# Shaping a nanobody against a Sphingobacterium repressor

The target is a transcriptional repressor from Sphingobacterium, or possibly one domain of it.

Target sequence: MNMEILIASLTSHGHRVTTQRVHIMKHLWQKNIISNIDDLYVELRTKQLVSWATVYSTIKLLCQLGWLQLHGSEAGDKYYSWIKK

The binder is a nanobody with three binding loops, CDR1 to CDR3. Numbering is sequential along each chain, not by an antibody scheme.

Starting nanobody: DVQLVESGGGLVNPGGSLRLSCAASGRTFSRYPYGWFRQAPGKEREFVVAINPSGFTEDAVSLEGRFTISRDNAKNTVYLQINSLRPEDTAVYYCASDSDKPGSGYYISDIFDYWGQGTLVTVSS

Predicted complex (target, then binder):
């Protein structure tokens, strides 16, 4: 349900919403906690052609728009959680 | 502090090969992606090649596969192997890494926020 609001948020801020980016966001939406970006990429690439760099950039964009929040530090374990879900 | 220090640049003949190194410190090396960029005099910095923590790579199509990235997690070091060197490969080569900063990336370069000082590669003409 809230995926439509998320997509509208990207579009209203002038961001392109490609099929690849929508697929990535849908996969992330199914997770309560996002702790290993590369594991997510491995899962995604079994289902659809995706770039690992686009997974990273999509997470960074969702943080910038206030949908995801980073916890932890570069020295320790880190994870992302949804602010708005 | 995250620090990236490139080495291995120098003068080479056309058709030769060169290996650059990037020593990384100040983070858990194995958890982050790394990339190589280059900047020729008077030009914008351009993407060359990148590698993620799992070893998957992406490279600039225009470089025809002459540039190979690898990583050694035991040595906290990223390498760039440059083969079949041409005079147009003359540039300062930069090592880069991802940060935890938010961003609005459309391009692979938008995920990289930490940069080394660069190492000069000169290919004789």
């Amino acid at each position: 349900m809230n995926m439509e609001i998320l997509i509208a948020s990207l579009t209203s801020h002038g961001h392109r919403v490609t099929t690849q980016r929508v697929h990535i966001m849908k996969h992330l939406w199914q997770k309560n906690i996002i702790s290993n970006i590369d594991d997510l990429y491995v899962e995604l690439r079994t289902k659809q052609l995706v770039s690992w760099a686009t997974v990273y950039s999509t997470i960074k964009l969702l943080c910038q728009l206030g949908w995801l929040q980073l916890h932890g530090s570069e020295a320790g374990d880190k994870y992302y959680s949804w602010i708005k879900k | 502090d995250v620090q990236l220090v490139e080495s291995g640049g120098g003068l080479v003949n056309p058709g030769g090969s060169l290996r650059l190194s990037c020593a990384a410190s100040g983070r858990t090396f194995s958890r982050y992606p790394y990339g190589w960029f280059r900047q020729a005099p008077g030009k914008e910095r351009e993407f060359v090649v990148a590698i993620n923590p799992s070893g998957f790579t992406e490279d600039a199509v225009s470089l025809e596969g002459r540039f190979t990235i690898s990583r050694d997690n035991a040595k906290n070091t990223v390498y760039l192997q440059i083969n079949s060197l041409r005079p147009e490969d003359t540039a300062v080569y930069y090592c880069a890494s991802d940060s935890d900063k938010p961003g609005s990336g459309y391009y692979i370069s938008d995920i990289f926020d930490y940069w080394g000082q660069g190492t000069l590669v000169t290919v004789s003409s």

The site centers on a target helix carrying W52, A53, Y56, S57 and K60. Around it lie the target's D38, Y41 and R45, a patch with H15 and R21, and a charged stretch from E74 to K78.

Every structure and effect described here is a computer prediction rather than a measurement. Each step makes one or more swaps in the template, meaning the best design so far. Swaps are always in the binder.

## CDR2 and the central helix

Step 1. N52I is expected to weaken binding. The CDR2 asparagine rests on target W52, and isoleucine adds packing against target D38 and Y41. However, binder F56 and E58 lose hydrogen bonds around target S51 and W52, with only one new bond in return. The branched side chain may crowd the loop out of position.

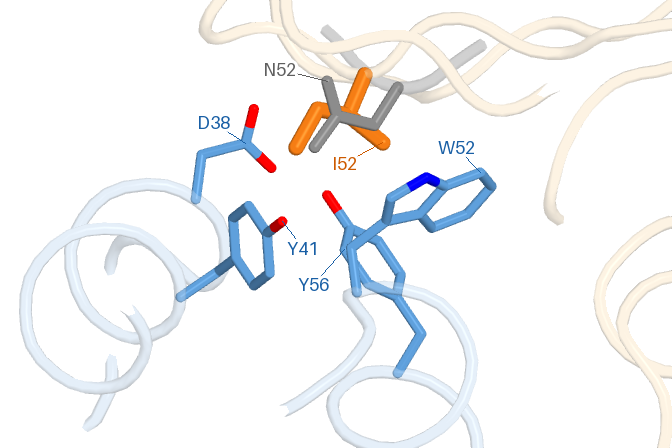
N52I near target D38, Y41, W52 and Y56, with the old side chain gray, the new one orange and target residues blue. Throughout, dashed lines are the polar contacts of just the one model drawn; the text follows the consensus of the predictions, so the two can differ.

Step 2. Should the binder carry N52Y, G103I and Y106N, its predicted affinity falls sharply. No reliable complex emerges, so the cause is unclear. The swaps add bulk beside target W52, replace a glycine whose backbone bonds to target K60 and L61, and remove a ring from target H15 and R16.

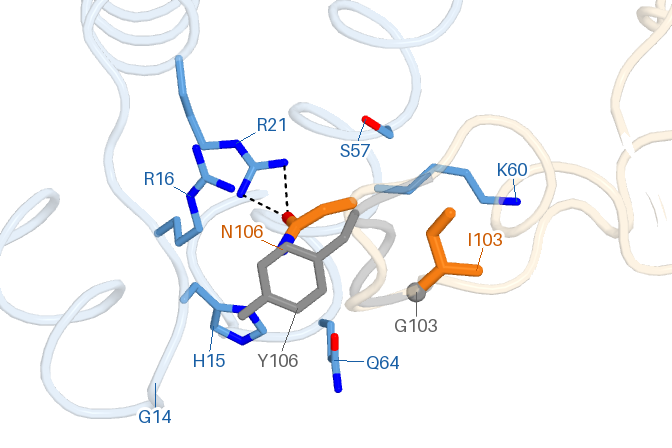
G103I and Y106N near target H15, R16, R21, K60 and Q64.

Step 3. With I108D installed, the binder is predicted to be about equivalent. Aspartate keeps this CDR3 position's contact with target A53 and adds hydrogen bonds to target T54 and S57. Those may only repay the cost of taking a charge out of water. The template keeps isoleucine.

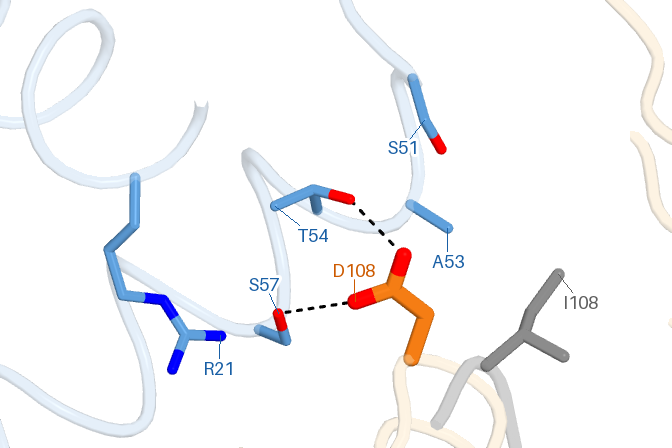
I108D near target A53, T54 and S57.

## The CDR3 tip and the flanking loops

Step 4. The R31D, S104R and Y106V variant may well bind less tightly than the template, by prediction. Binder R31 gives up its salt bridge to target D77 and its bond to G76. Arginine at 104 loses the backbone bond to target Q64, and valine at 106 trades target H15 for R21. These losses cannot be weighed separately.

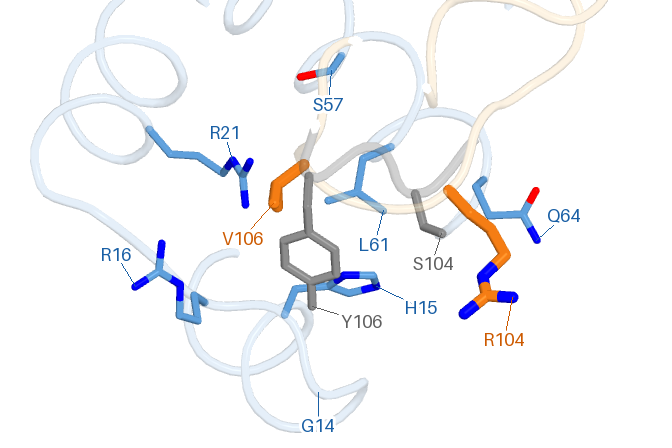
Y106V and S104R near target H15, R21, L61 and Q64.

Step 5. The computed call for Y32K, E58M and S104H is a large loss. The resulting placement is too uncertain to read. In the template, binder Y32 lies against target E74 and K78, while binder E58 hydrogen-bonds to target S51 and W52, a role methionine is poorly suited to.

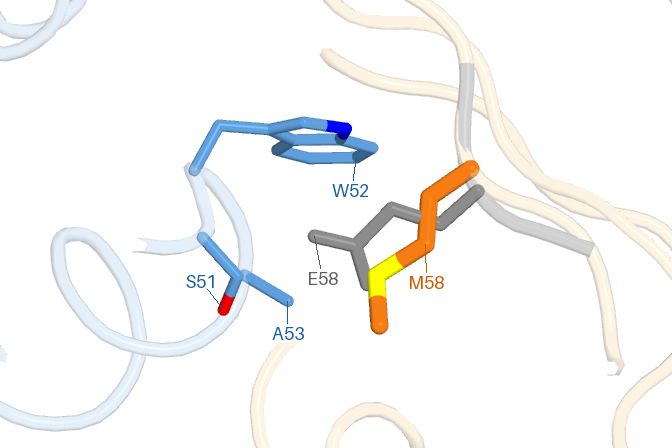
E58M near target S51, W52 and A53.

Step 6. S54A, G103S and S104K together are expected to improve binding. Serine at 103 keeps the backbone bond to target K60, loses the one to L61, and now packs against K60. Alanine at 54 makes no lasting contact, and lysine at 104 only grazes the target. A snugger fit at K60 could help, but no swap is isolated. All three enter the template.

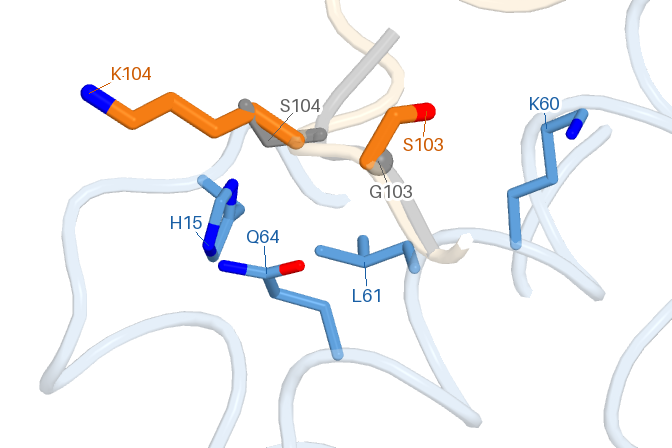
G103S and S104K near target H15, K60, L61 and Q64.

Step 7. Should the binder carry R31K, P53T, D98G and Y106P, modelled affinity drops steeply. The model cannot settle on a complex. Among the possible costs, glycine cannot keep binder D98's salt bridge to target K60, and proline restricts the loop beside target H15.

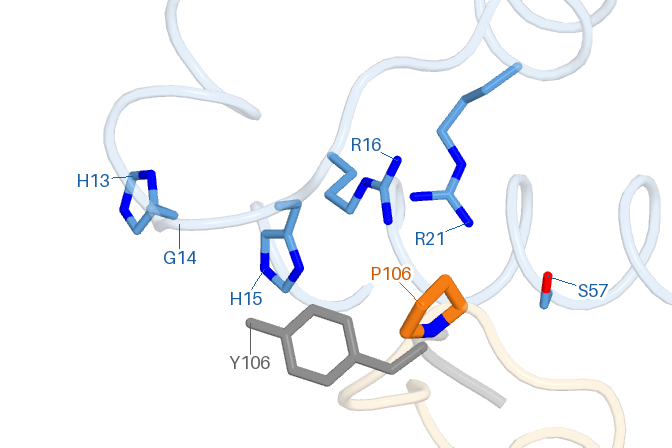
Y106P near target H15, R16 and R21.

Step 8. With Y32I, I51L, F56I and D100S installed, the binder is predicted to be far inferior. Position 32 lets go of target E74 and K78, position 56 loses target R45, and position 100 loses target L70 and its salt bridge to K78. Position 51 remains marginal. Weakening both grips on target K78 at once is a plausible part of the cost.

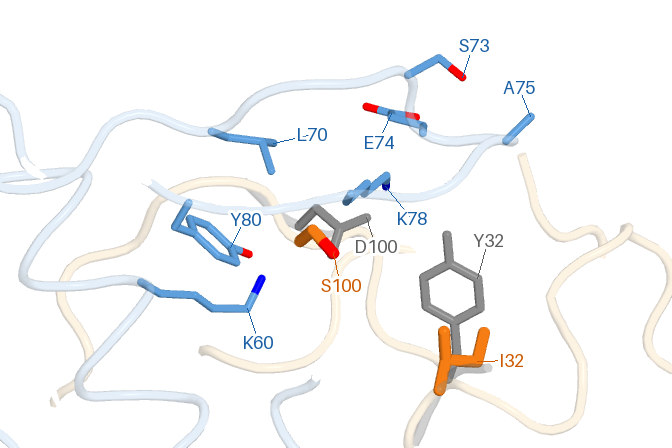
D100S and Y32I near target L70, E74 and K78.

Step 9. The I51W, P102L, K104L and Y114K variant is likely, as modelled, to bind much less tightly. It yields no dependable structure. The swaps remove the proline lying on target C63 and Q64 and the tyrosine bonded to target E74, and they enlarge a residue that hardly meets the target.

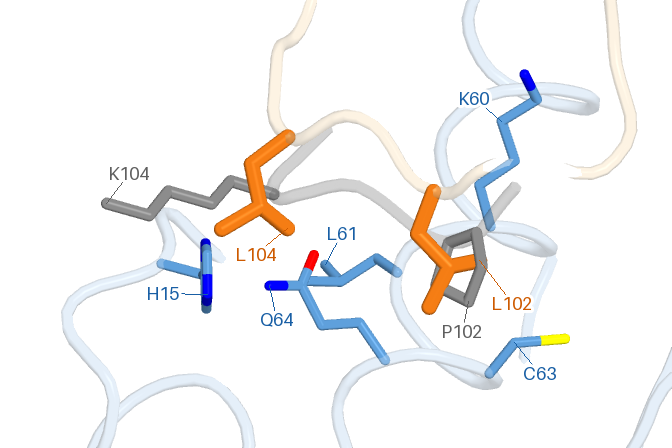
P102L and K104L near target H15, L61, C63 and Q64.

Step 10. The computed call for Y106D is a gain. Tyrosine both packs against and hydrogen-bonds to target H15, whereas aspartate keeps just a hydrogen bond. The ring is evidently dispensable, and a small acid may suit a patch that also holds target R16 and R21, though no salt bridge appears. D106 joins the template.

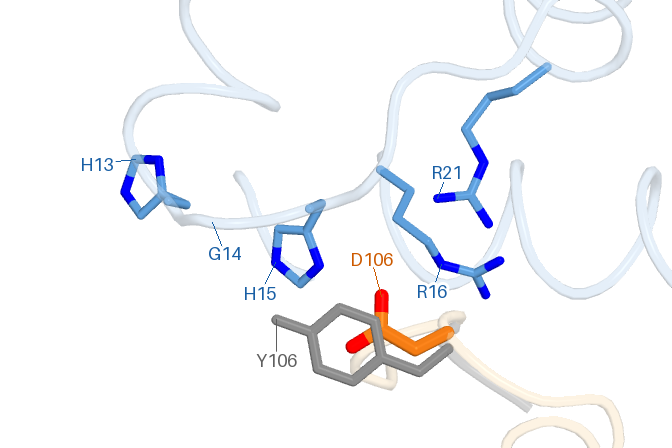
Y106D near target H15, R16 and R21.

## Around the target's W52 and K60

Step 11. P33I, S99P, D100M and G105E are expected to weaken binding greatly. Without a credible complex, only the old contacts offer clues. Binder P33 sits on target W52 and Y56, binder D100 pairs with target K78, and the backbone of binder G105 bonds to target R21.

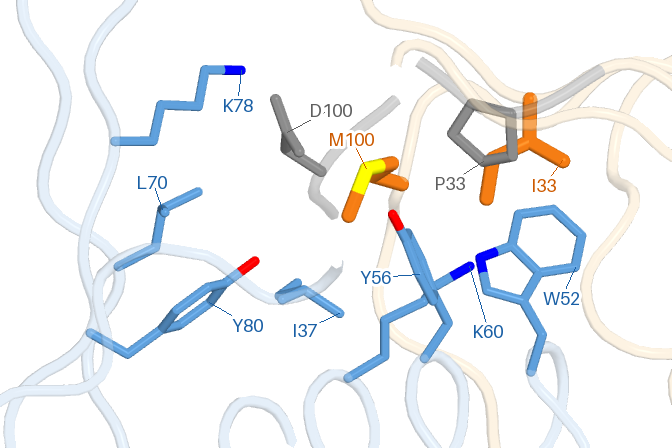
D100M and P33I near target W52, Y56, L70 and K78.

Step 12. Should the binder carry N52P, K101R, K104S and I111L, predicted affinity falls a long way. Proline at 52 loses the hydrogen bond to target D38, and nearby bonds to target S51 and W52 also go. Leucine at 111 loses contact with target K60. Arginine at 101 keeps its backbone bond, and serine at 104 gains bonds to target R21 and Q64. A distorted CDR2 is one possible explanation.

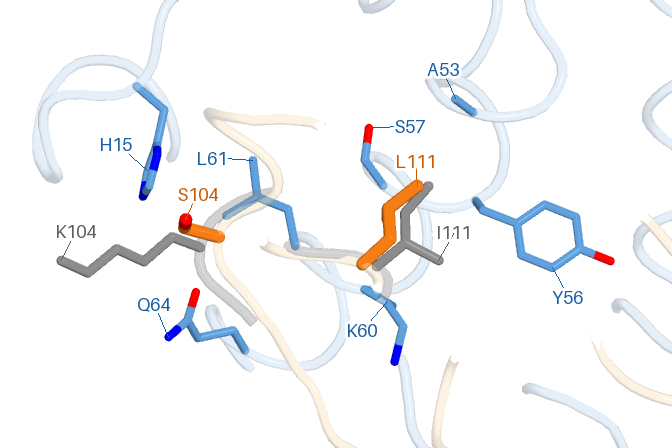
I111L and K104S near target A53, Y56, S57, K60 and Q64.

Step 13. With Y32H, P53L, E58F and D106F installed, the modelled binder is much poorer. Its position on the target is unresolved. Neither phenylalanine side chain can make the hydrogen bonds that the two acids offer target S51, W52 and H15, though the other swaps may contribute too.

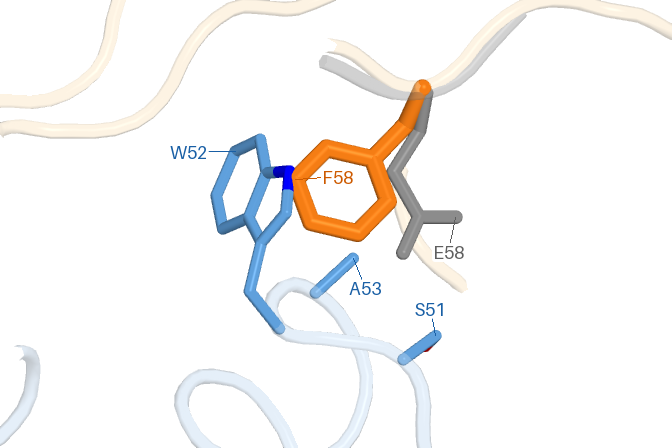
E58F, laid onto the earlier design's pose, near target S51, W52 and A53.

## CDR1 and the target's E74 loop

Step 14. The R31Q, P53I and G105Y variant will probably bind far less tightly, according to the prediction. No trustworthy structure shows why. Besides changing the arginine at target G76, it replaces a proline at target D38 and a glycine at target R21, both of which may set loop shape.

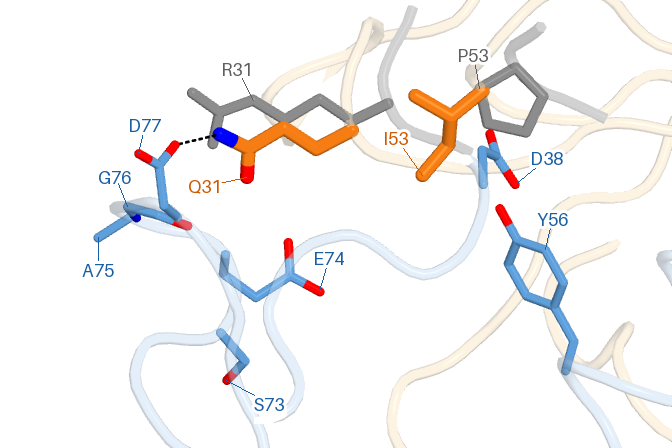
R31Q and P53I near target D38, Y56, E74 and G76.

Step 15. The computed call for R31I, P33D and D106S is a heavy loss. The pose is again uncertain. Aspartate at 33 would put a charge against the rings of target W52 and Y56, and serine at 106 removes the acid beside target H15.

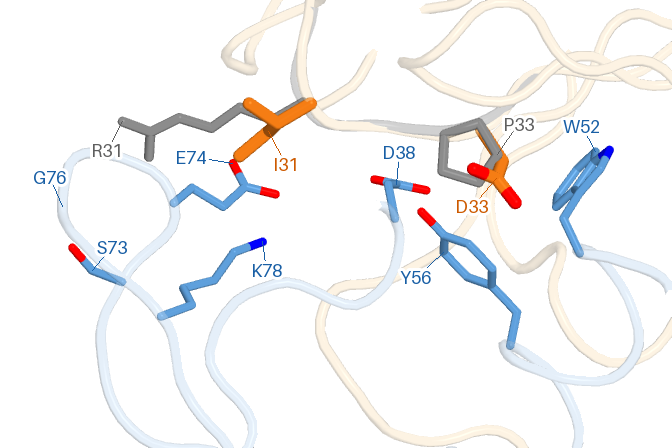
P33D and R31I, laid onto the earlier design's pose, near target W52, Y56, E74 and G76.

Step 16. R31T is expected to leave binding about as it is. Threonine loses the hydrogen bond to target G76's backbone, while binder R27 gains packing against target E74. In this template the arginine at 31 seems expendable, which suggests that its partner swaps mattered more in steps 14 and 15. The swap is not kept.

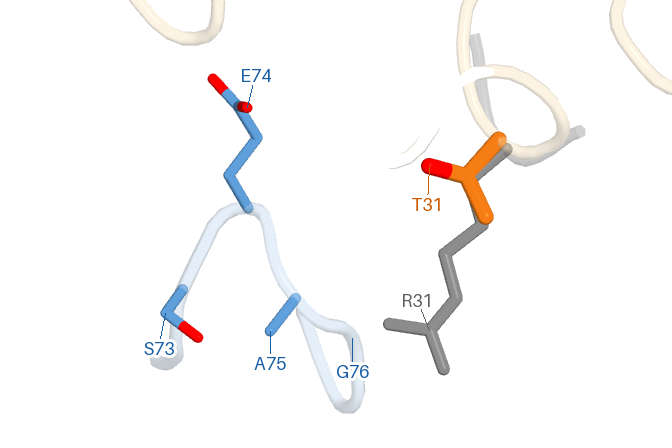
R31T near target E74, A75 and G76.

## Across the whole site

Step 17. Should the binder carry R27V, N52A, F56S and S103R, computed affinity plunges. No convincing complex forms. The swaps remove side chains that pair with target E74 and D38, take the ring off target Y41 and R45, and bring a positive charge toward target K60.

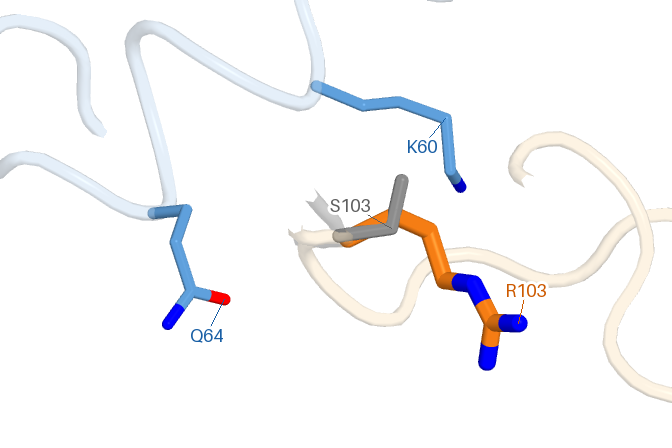
S103R near target K60 and Q64.

Step 18. With N52S, D98S, K101L and I111L installed, the binder is predicted to be superior. The smaller serine at 52 keeps both the bond to target D38 and the packing on W52. Leucine at 111 touches target W52, A53, Y56 and K60, and leucine at 101 retains the backbone bond to K60. Position 98 gives up its salt bridge to K60, while binder T28 replaces R27 at target E74.

I111L also appeared in step 12, so its value depends on its company or is outweighed by it. No single swap can take the credit, and all four enter the template.

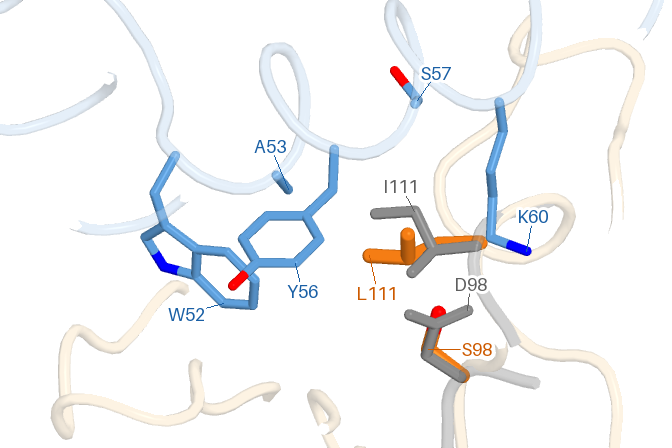
I111L and D98S near target W52, A53, Y56, S57 and K60.

Step 19. The R31F, Y32F, S52N and F56W variant may well bind less tightly in the model. Both CDR1 phenylalanines touch target E74, but the polar bonds these positions made to target E74, G76 and K78 vanish. Tryptophan at 56 loses target D38 and V42, while asparagine at 52 keeps serine's contacts. Lost polar pairing and a poorer ring fit could both contribute.

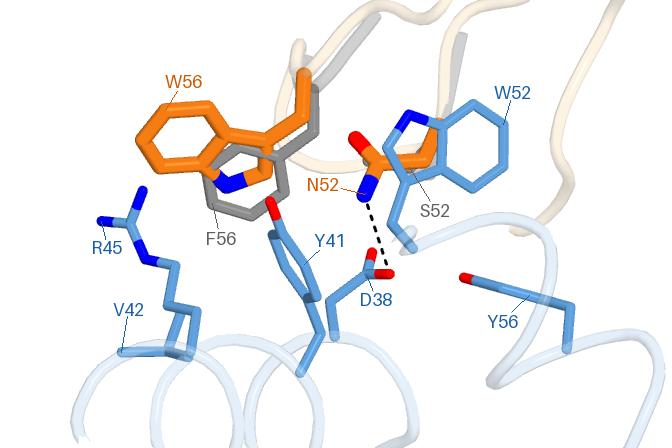
F56W and S52N near target D38, Y41, V42, R45 and W52.

## What this target wants

The best design is the template from step 18, carrying N52S, S54A, D98S, K101L, G103S, S104K, Y106D and I111L. It is predicted to bind far better than the start, with a confidently modelled interface.

Final nanobody: DVQLVESGGGLVNPGGSLRLSCAASGRTFSRYPYGWFRQAPGKEREFVVAISPAGFTEDAVSLEGRFTISRDNAKNTVYLQINSLRPEDTAVYYCASSSDLPSKGDYISDLFDYWGQGTLVTVSS

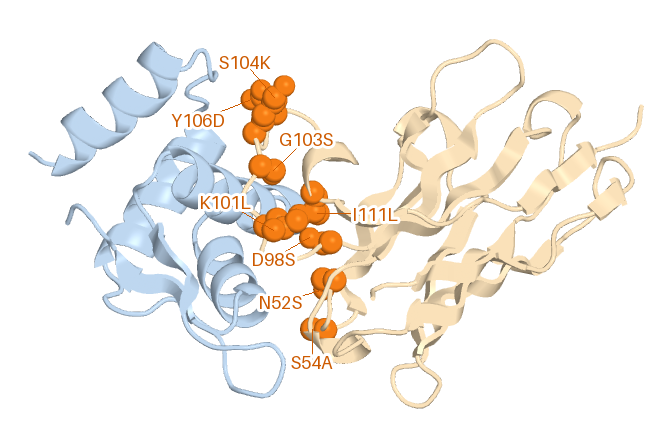
The whole final complex, with the target pale blue, the binder pale orange and side chains that differ from the start as orange spheres.

The predictions favor close, mostly nonpolar cover for target W52 and Y56, supplied by binder P33, A50, P53 and L111. Binder F56 spreads its ring across target Y41, V42 and R45. Binder position 52 does best when small and polar, able to bond to target D38, and binder E58 provides a hydrogen bond to target S51.

Target K60 is held by backbone bonds from binder positions 99, 101 and 103 and a salt bridge from binder D113. At target H15, the predictions prefer aspartate to tyrosine at binder position 106. Around target E74 and K78 they favor polar partners: binder T28, Y32 and D100. Binder positions 31 and 108 each tolerated a very different side chain when changed alone.

The predictions argue against isoleucine at binder position 52. More tentatively, since the evidence comes from combined swaps, they discourage replacing binder P33, P53, P102 or G105, changing the ring at 56, or trading the hydrogen-bonding side chains at 32, 58 and 100 for nonpolar ones.